Student: The target is a PqqD family protein from an unclassified Rathayibacter: MRADTRRLRWRRHPDTAFVDVRGRILVLPLTPSPMSSPYAMQASVAEAWRVLAADAQDFTDIAERLALLHGVAADTIVDDLERMLTEMEKLMLVESLR

The starting binder is this antibody Fv: VH: EVQLVQSGAEVKKPGSSVKVSCKASGGTSNFYVISWVRQAPGQGLEWMGGISILYGTTNYAQKFQGRVTITADESTSTAYMELSSLRSEDTAVYYCARIDYYGDGDDIPSWGQGTLVTVSS VL: NFMLTQPHSVSESPGKTVTISCTRSSGSIGSSHLYWYQQRPGSAPTTVIYRGNKRPSGVPDRFSGSIDSSSNSASLTISGLKTEDEADYYCQSWDSSLSTFVFGGGTKLTVL

This is the structural model for those sequences.
Amino acid sequence: MRADTRRLRWRRHPDTAFVDVRGRILVLPLTPSPMSSPYAMQASVAEAWRVLAADAQDFTDIAERLALLHGVAADTIVDDLERMLTEMEKLMLVESLR
Amino acid sequence: EVQLVQSGAEVKKPGSSVKVSCKASGGTSNFYVISWVRQAPGQGLEWMGGISILYGTTNYAQKFQGRVTITADESTSTAYMELSSLRSEDTAVYYCARIDYYGDGDDIPSWGQGTLVTVSS
Amino acid sequence: NFMLTQPHSVSESPGKTVTISCTRSSGSIGSSHLYWYQQRPGSAPTTVIYRGNKRPSGVPDRFSGSIDSSSNSASLTISGLKTEDEADYYCQSWDSSLSTFVFGGGTKLTVL
């Protein structure tokens, strides 16, 4: 199942609104949800959100952008990125596509 | 529209150091990287290293490790490249290039105008 | 780490089509972002192709990029050659294992 995450394409969920305020991302999902409050993202989660787009991107492209930003090899990023995308998908903040 | 303006040409003696600046203007974010690329006369483009403006994190080409130091001042949107222990082979035009990493944008590098550094006795 | 190999020079007549190759020595050409830069004499480089086949705004559609997995190479194709296309052309990619940028050696295009 984890290999499936890295073979998927990822985008911001189309039913979200967000603002970027000095190192924090505040996201409001617009779809009905049991959890109705906005989400706050900081640090590496906010970085991943900034790299995400309305258009889908390959997991490896997202990882490479983050790696370039930090001057590290992409393989040091992939486990954390996979965890972050999976958690955001559970919250309907991002979606995966084949 | 992003613009990169570099410091002026320099003439240096062997064994000295040079520090070139690259000031970015026009962007709407600080979520970008500045790369440094040099070009010796009649030669190709050679990547030297880069820095994230927001975080100050650096990455260097192995060839220049130990001689190059790249720094940034986020408050002025300015990156610096310092090359030490200069030799005649370091005579080149030094370019900076900016890449923004927001996902909704295009990751198209913008280039500075170049800075000629001449190393001669 | 890997190298990107380009022909040293190519030439062609105005109105014709030229293709400049960029061959990766190890690892897959398609595993990293690939860029093409144009550098006219005395000028800074400008981007003509990004992400293998996309054109920045303002770059004529006679410039195109492609990836060929079987030869492990990228190509820049310029159709309808004009004299202003005379320049040096560089491919560039990313080595994800070293977090480094890699440039090809460059190709001088002469339009005769």

Where do they meet?

Tutor: Mainly along the target's helical Asp61 to His70, where Leu68 and Leu69 sit beside charged Glu64 and Arg65. The following loop, Glu47 to Ala54, and strand residue Arg12 also take part. Binder residues carry VH or VL, numbered sequentially along each chain; unprefixed residues are the target's. All structures and binding changes here are computed predictions, not measurements.

Student: In CDR-L3, VL Trp94 rests against Glu64 and Leu68, and VL Phe101 against Leu68. Is VL W94Y/F101W an upgrade?

Tutor: Yes, a predicted upgrade, and it becomes the running best. Both new rings touch Leu68, while VL His33 now packs against Glu64. The pair may fit around the leucine better, though neither mutation can be credited alone.

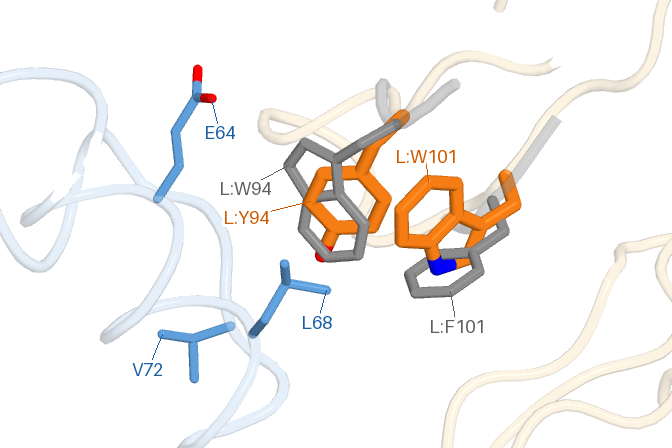
VL W94Y/F101W, with old side chains gray, new ones orange, and target Glu64, Leu68 and Val72 blue. These views use one predicted model apiece and draw its polar contacts as dashes; only those that persist from model to model count as bonds in the text.

Student: VH Asp104 in CDR-H3 forms a salt bridge with Arg12, touches Ala53 and hydrogen-bonds to Ala54's backbone. VL Ser32 in CDR-L1 hydrogen-bonds to Glu64. Does VH D104S/VL S32N improve binding?

Tutor: No, predicted binding worsens. VL Asn32 bonds to Asp61, but VH Ser104 only grazes Val51 and Ala53. Losing the aspartate's contacts is the likely cost.

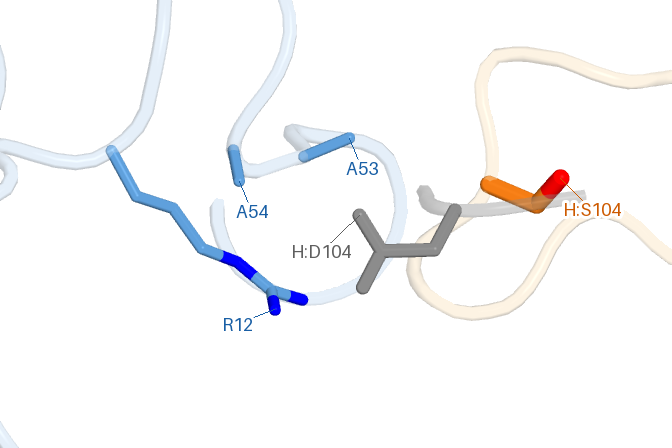
VH D104S with target Arg12, Ala53 and Ala54.

Student: VH Phe31 in CDR-H1 lies against Glu47, Arg50 and Leu69, and VH Gly103 shares a backbone hydrogen bond with Arg50. Is VH F31T/G103Y bad news?

Tutor: Yes, very bad news for predicted binding. No reliable arrangement emerges, so contacts cannot explain it. Threonine may cover too little surface, or tyrosine may crowd the glycine's close approach.

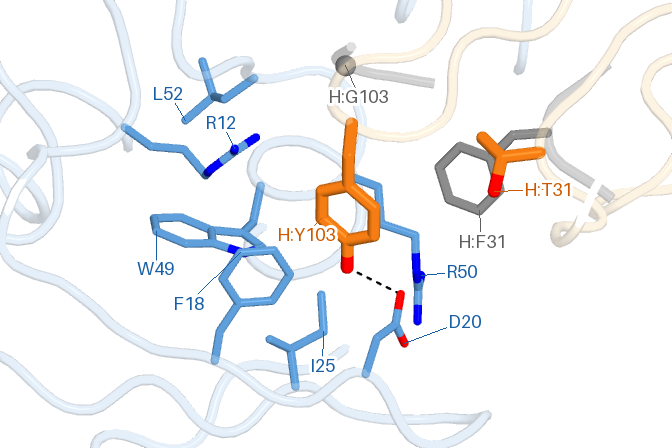
VH F31T/G103Y with target Arg12, Phe18, Asp20, Ile25, Trp49, Arg50 and Leu52.

Student: Is VH D104E, which lengthens Arg12's salt-bridge partner, an upgrade?

Tutor: No, a predicted downgrade. The modelled complex is too uncertain to read. Since the charge is unchanged, aspartate's shorter reach probably matters.

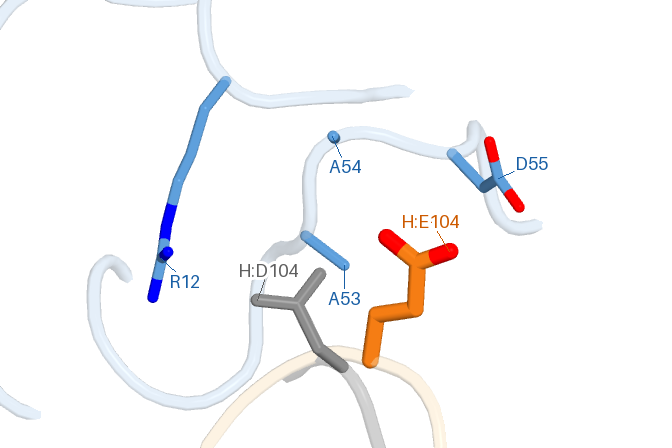
VH D104E with target Arg12, Ala53, Ala54 and Asp55.

Student: VH Ser52 in CDR-H2 bonds to Leu68's backbone and touches Leu69; VH Tyr101 in CDR-H3 contacts both leucines and Arg65. Does VH S52Y/Y101E improve binding?

Tutor: No, it is expected to weaken binding. There is no trustworthy placement to inspect, but tyrosine could be too bulky for the serine's spot, and glutamate may suit the leucines poorly.

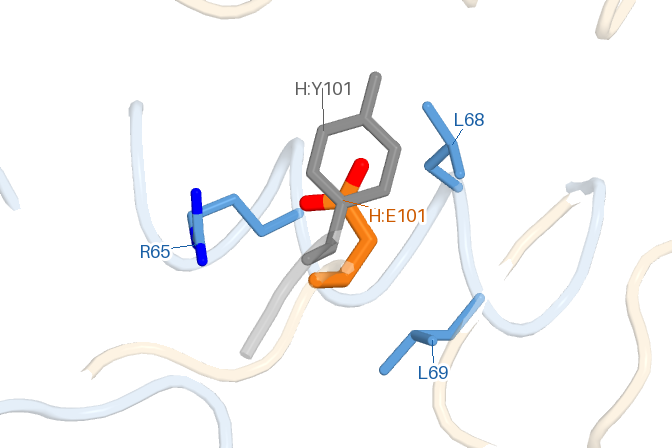
VH Y101E with target Arg65, Leu68 and Leu69.

Student: VH Asp107 in CDR-H3 forms a salt bridge with Arg65, and VL Ser32 bonds to Glu64. Is VH D107Q/VL S32H bad news?

Tutor: No, neither good nor bad in the prediction, so the running best stays. VH Gln107 hydrogen-bonds to Arg65 and leans on it, while VL His32 keeps the Glu64 bond. A neutral partner for Arg65 seems tolerable here.

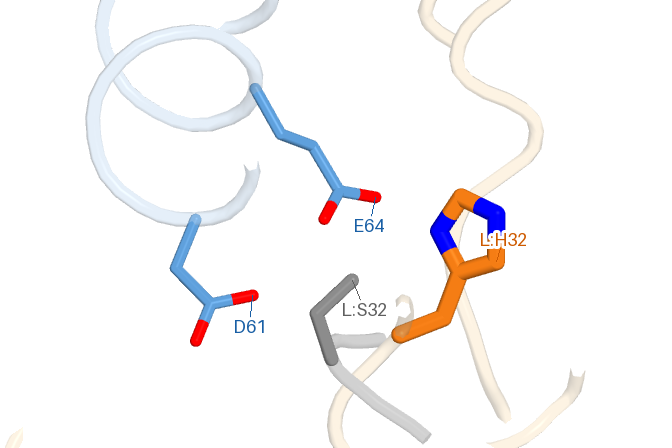
VL S32H with target Asp61 and Glu64.

Student: VH D107S/VL S99T changes that same Arg65 partner and a CDR-L3 serine bonded to the backbones of Val72 and Ala73. Is it an upgrade?

Tutor: No, a computed downgrade. VH Ser107 hydrogen-bonds to Arg65, but VL Thr99 merely touches Val72, and VH Asp104 loses its hold on Arg12, Ala53 and Ala54. The lost polar contacts probably add up.

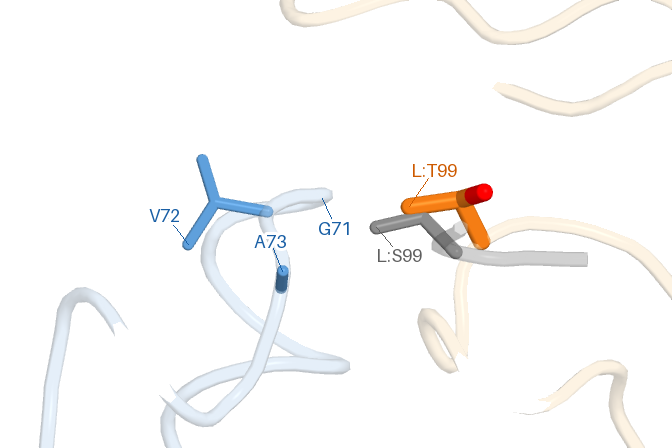
VL S99T with target Gly71, Val72 and Ala73.

Student: VL His33 in CDR-L1 sits against Glu64. Does VL H33L improve binding?

Tutor: Yes, predicted binding improves, making this the running best. VL Leu33 still touches Glu64, while VH Val33 gains contact with Leu68 and VL Ser32 gains a backbone hydrogen bond to Arg65. Leucine may help the surrounding loops settle against the helix.

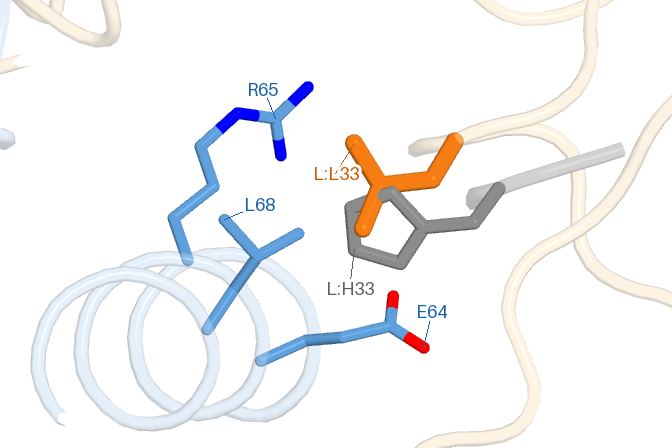
VL H33L with target Glu64, Arg65 and Leu68.

Student: VL Tyr94 now touches Glu64 and Leu68, and VL Ser99 bonds to the Val72 and Ala73 backbones. Is VL Y94R/S99R bad news?

Tutor: Yes, bad news for modelled binding. VL Arg94 retains only Leu68, and VL Arg99 bonds to Gly71's backbone instead, touching Gly71 and Val72. Both contacts gained with VL H33L disappear. The long arginines may disturb the fit.

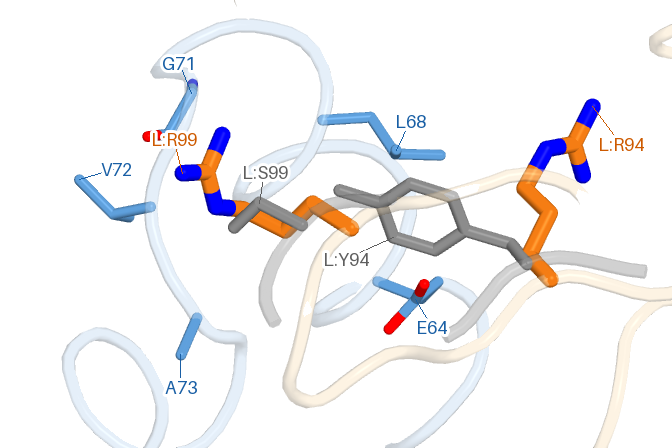
VL Y94R/S99R with target Glu64, Leu68, Gly71, Val72 and Ala73.

Student: VL Ser32 currently touches Asp61 and bonds to Arg65. Is VL S32N alone an upgrade?

Tutor: Yes, a predicted upgrade, and the new running best. Asparagine keeps the Arg65 bonds and adds others to Glu64 and Asp61's backbone, probably because its amide reaches farther and can both donate and accept. This suggests VH D104S caused the earlier pair's decline, although the background differed.

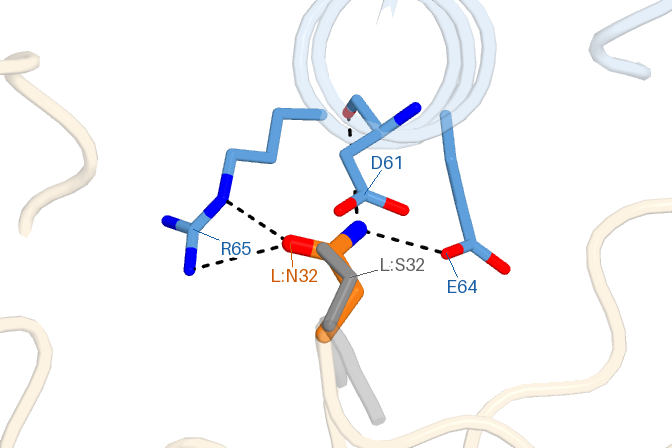
VL S32N with target Asp61, Glu64 and Arg65.

Student: VL Leu33 now nestles against Glu64, Arg65 and Leu68. Does VL L33D improve binding?

Tutor: No, computed binding gets worse. Aspartate touches only Glu64, bringing two negative charges together. Repulsion and lost nonpolar contact are plausible causes.

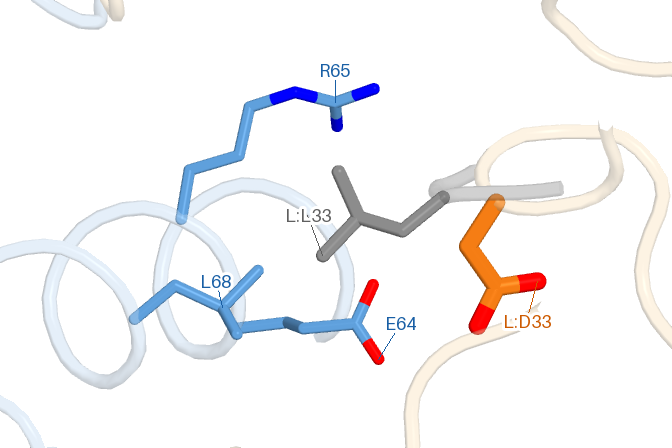
VL L33D with target Glu64, Arg65 and Leu68.

Student: VL Asn32 bonds to Asp61, Glu64 and Arg65, while VL Tyr94 contacts Glu64 and Leu68. Is VL N32L/Y94F bad news?

Tutor: Yes, the prediction is bad news. VL Phe94 keeps both contacts, whereas VL Leu32 touches Asp61 and Arg65 without hydrogen bonds. Losing the amide is the likelier cause, though the tyrosine's hydroxyl could matter too.

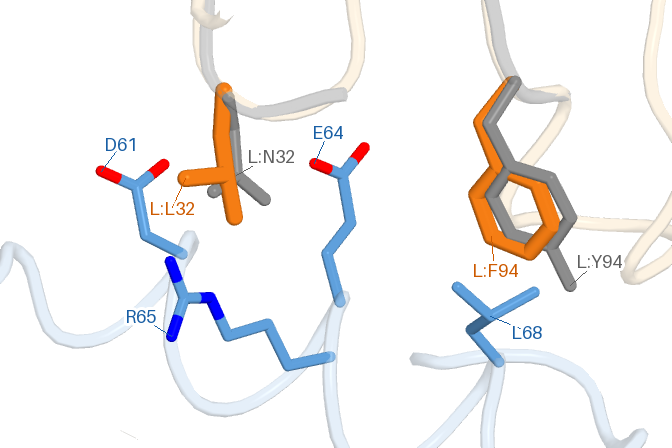
VL N32L/Y94F with target Asp61, Glu64, Arg65 and Leu68.

Student: VH Tyr55 in CDR-H2 hydrogen-bonds to Glu47 and touches His70; VH Tyr101 covers Leu68 and Leu69. Is VH Y55R/Y101V an upgrade?

Tutor: Yes, a modelled upgrade, carried forward as the running best. VH Arg55 forms a salt bridge with Glu47 and still touches His70. VH Val101 contacts both leucines and Arg65, and VH Ser52 shifts its bond from Leu68's backbone to Leu69's. Charge pairing, a more compact nonpolar fit, or both could be responsible.

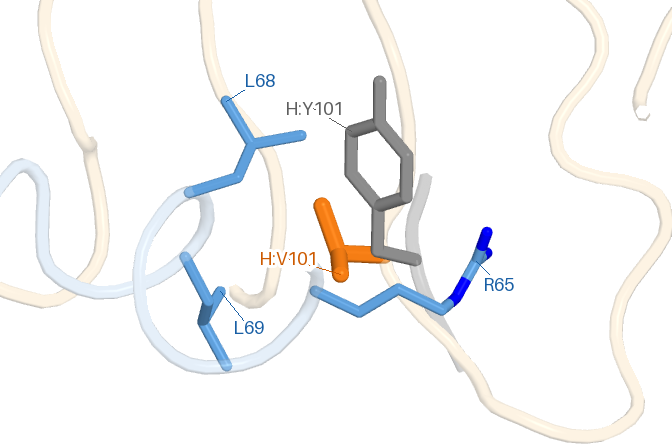
VH Y101V with target Arg65, Leu68 and Leu69.

Student: VH Thr57 in CDR-H2 bonds to His70's backbone and touches Gly71. Does VH T57Q improve binding?

Tutor: No, it is predicted to be roughly neutral, so threonine stays. Glutamine keeps the Gly71 contact without the hydrogen bond, suggesting that bond contributes little.

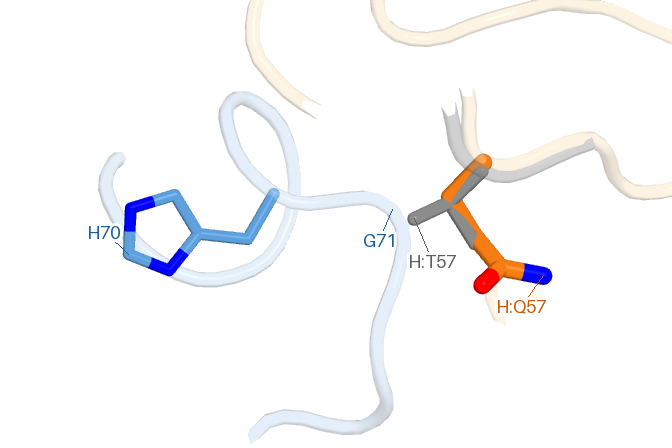
VH T57Q with target His70 and Gly71.

Student: VH Phe31 lies against Glu47, Arg50 and Leu69, and VH Arg55 pairs with Glu47. Is VH F31R/R55Y bad news?

Tutor: No, neither good nor bad for expected binding, and it is not kept. VH Arg31 takes over the Glu47 salt bridge and touches Leu69, but sits against positively charged Arg50. VH Tyr55 contacts Leu69 and His70. The relocated bridge may offset the lost one.

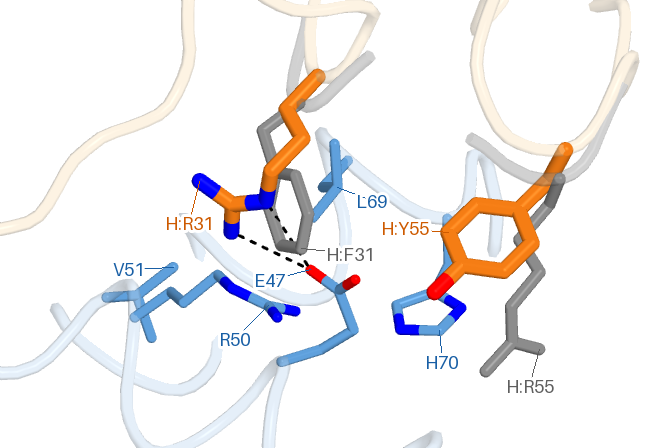
VH F31R/R55Y with target Glu47, Arg50, Val51, Leu69 and His70.

Student: Which variant is best overall?

Tutor: The one combining VH Y55R/Y101V with VL S32N/H33L/W94Y/F101W. Its interface is confidently modelled, and its predicted binding is far better than the start's. Its sequence is: VH: EVQLVQSGAEVKKPGSSVKVSCKASGGTSNFYVISWVRQAPGQGLEWMGGISILRGTTNYAQKFQGRVTITADESTSTAYMELSSLRSEDTAVYYCARIDVYGDGDDIPSWGQGTLVTVSS VL: NFMLTQPHSVSESPGKTVTISCTRSSGSIGSNLLYWYQQRPGSAPTTVIYRGNKRPSGVPDRFSGSIDSSSNSASLTISGLKTEDEADYYCQSYDSSLSTWVFGGGTKLTVL

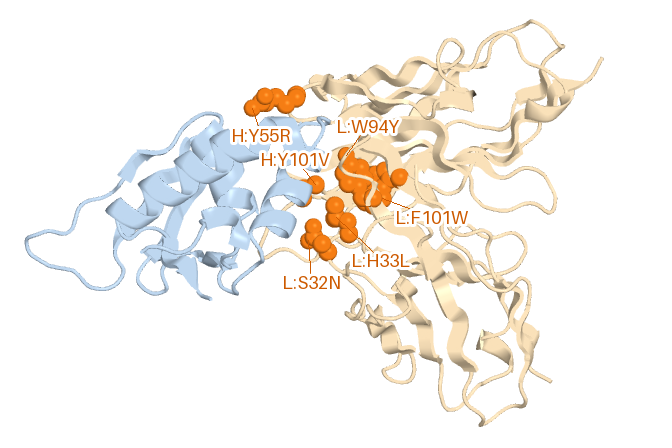
The whole final complex, target pale blue and binder pale orange, with side chains that differ from the start as orange spheres.

Student: What does this target want from a binder?

Tutor: The predictions favor nonpolar and aromatic side chains around Leu68 and Leu69, supplied by VH Phe31, VH Val101, VL Leu33, VL Tyr94 and VL Trp101. Around that patch they favor well-fitted polar partners: VL Asn32 for Asp61, Glu64 and Arg65, VH Asp104 for Arg12, an arginine near Glu47, and aspartate or glutamine at VH 107 for Arg65.

They disfavor an acid at VL 33 and a longer one at VH 104. Less certainly, because those mutations came in pairs, they favor keeping VH Ser52, VH Gly103 and VL Ser99 small, and avoiding a nonpolar side chain at VL 32.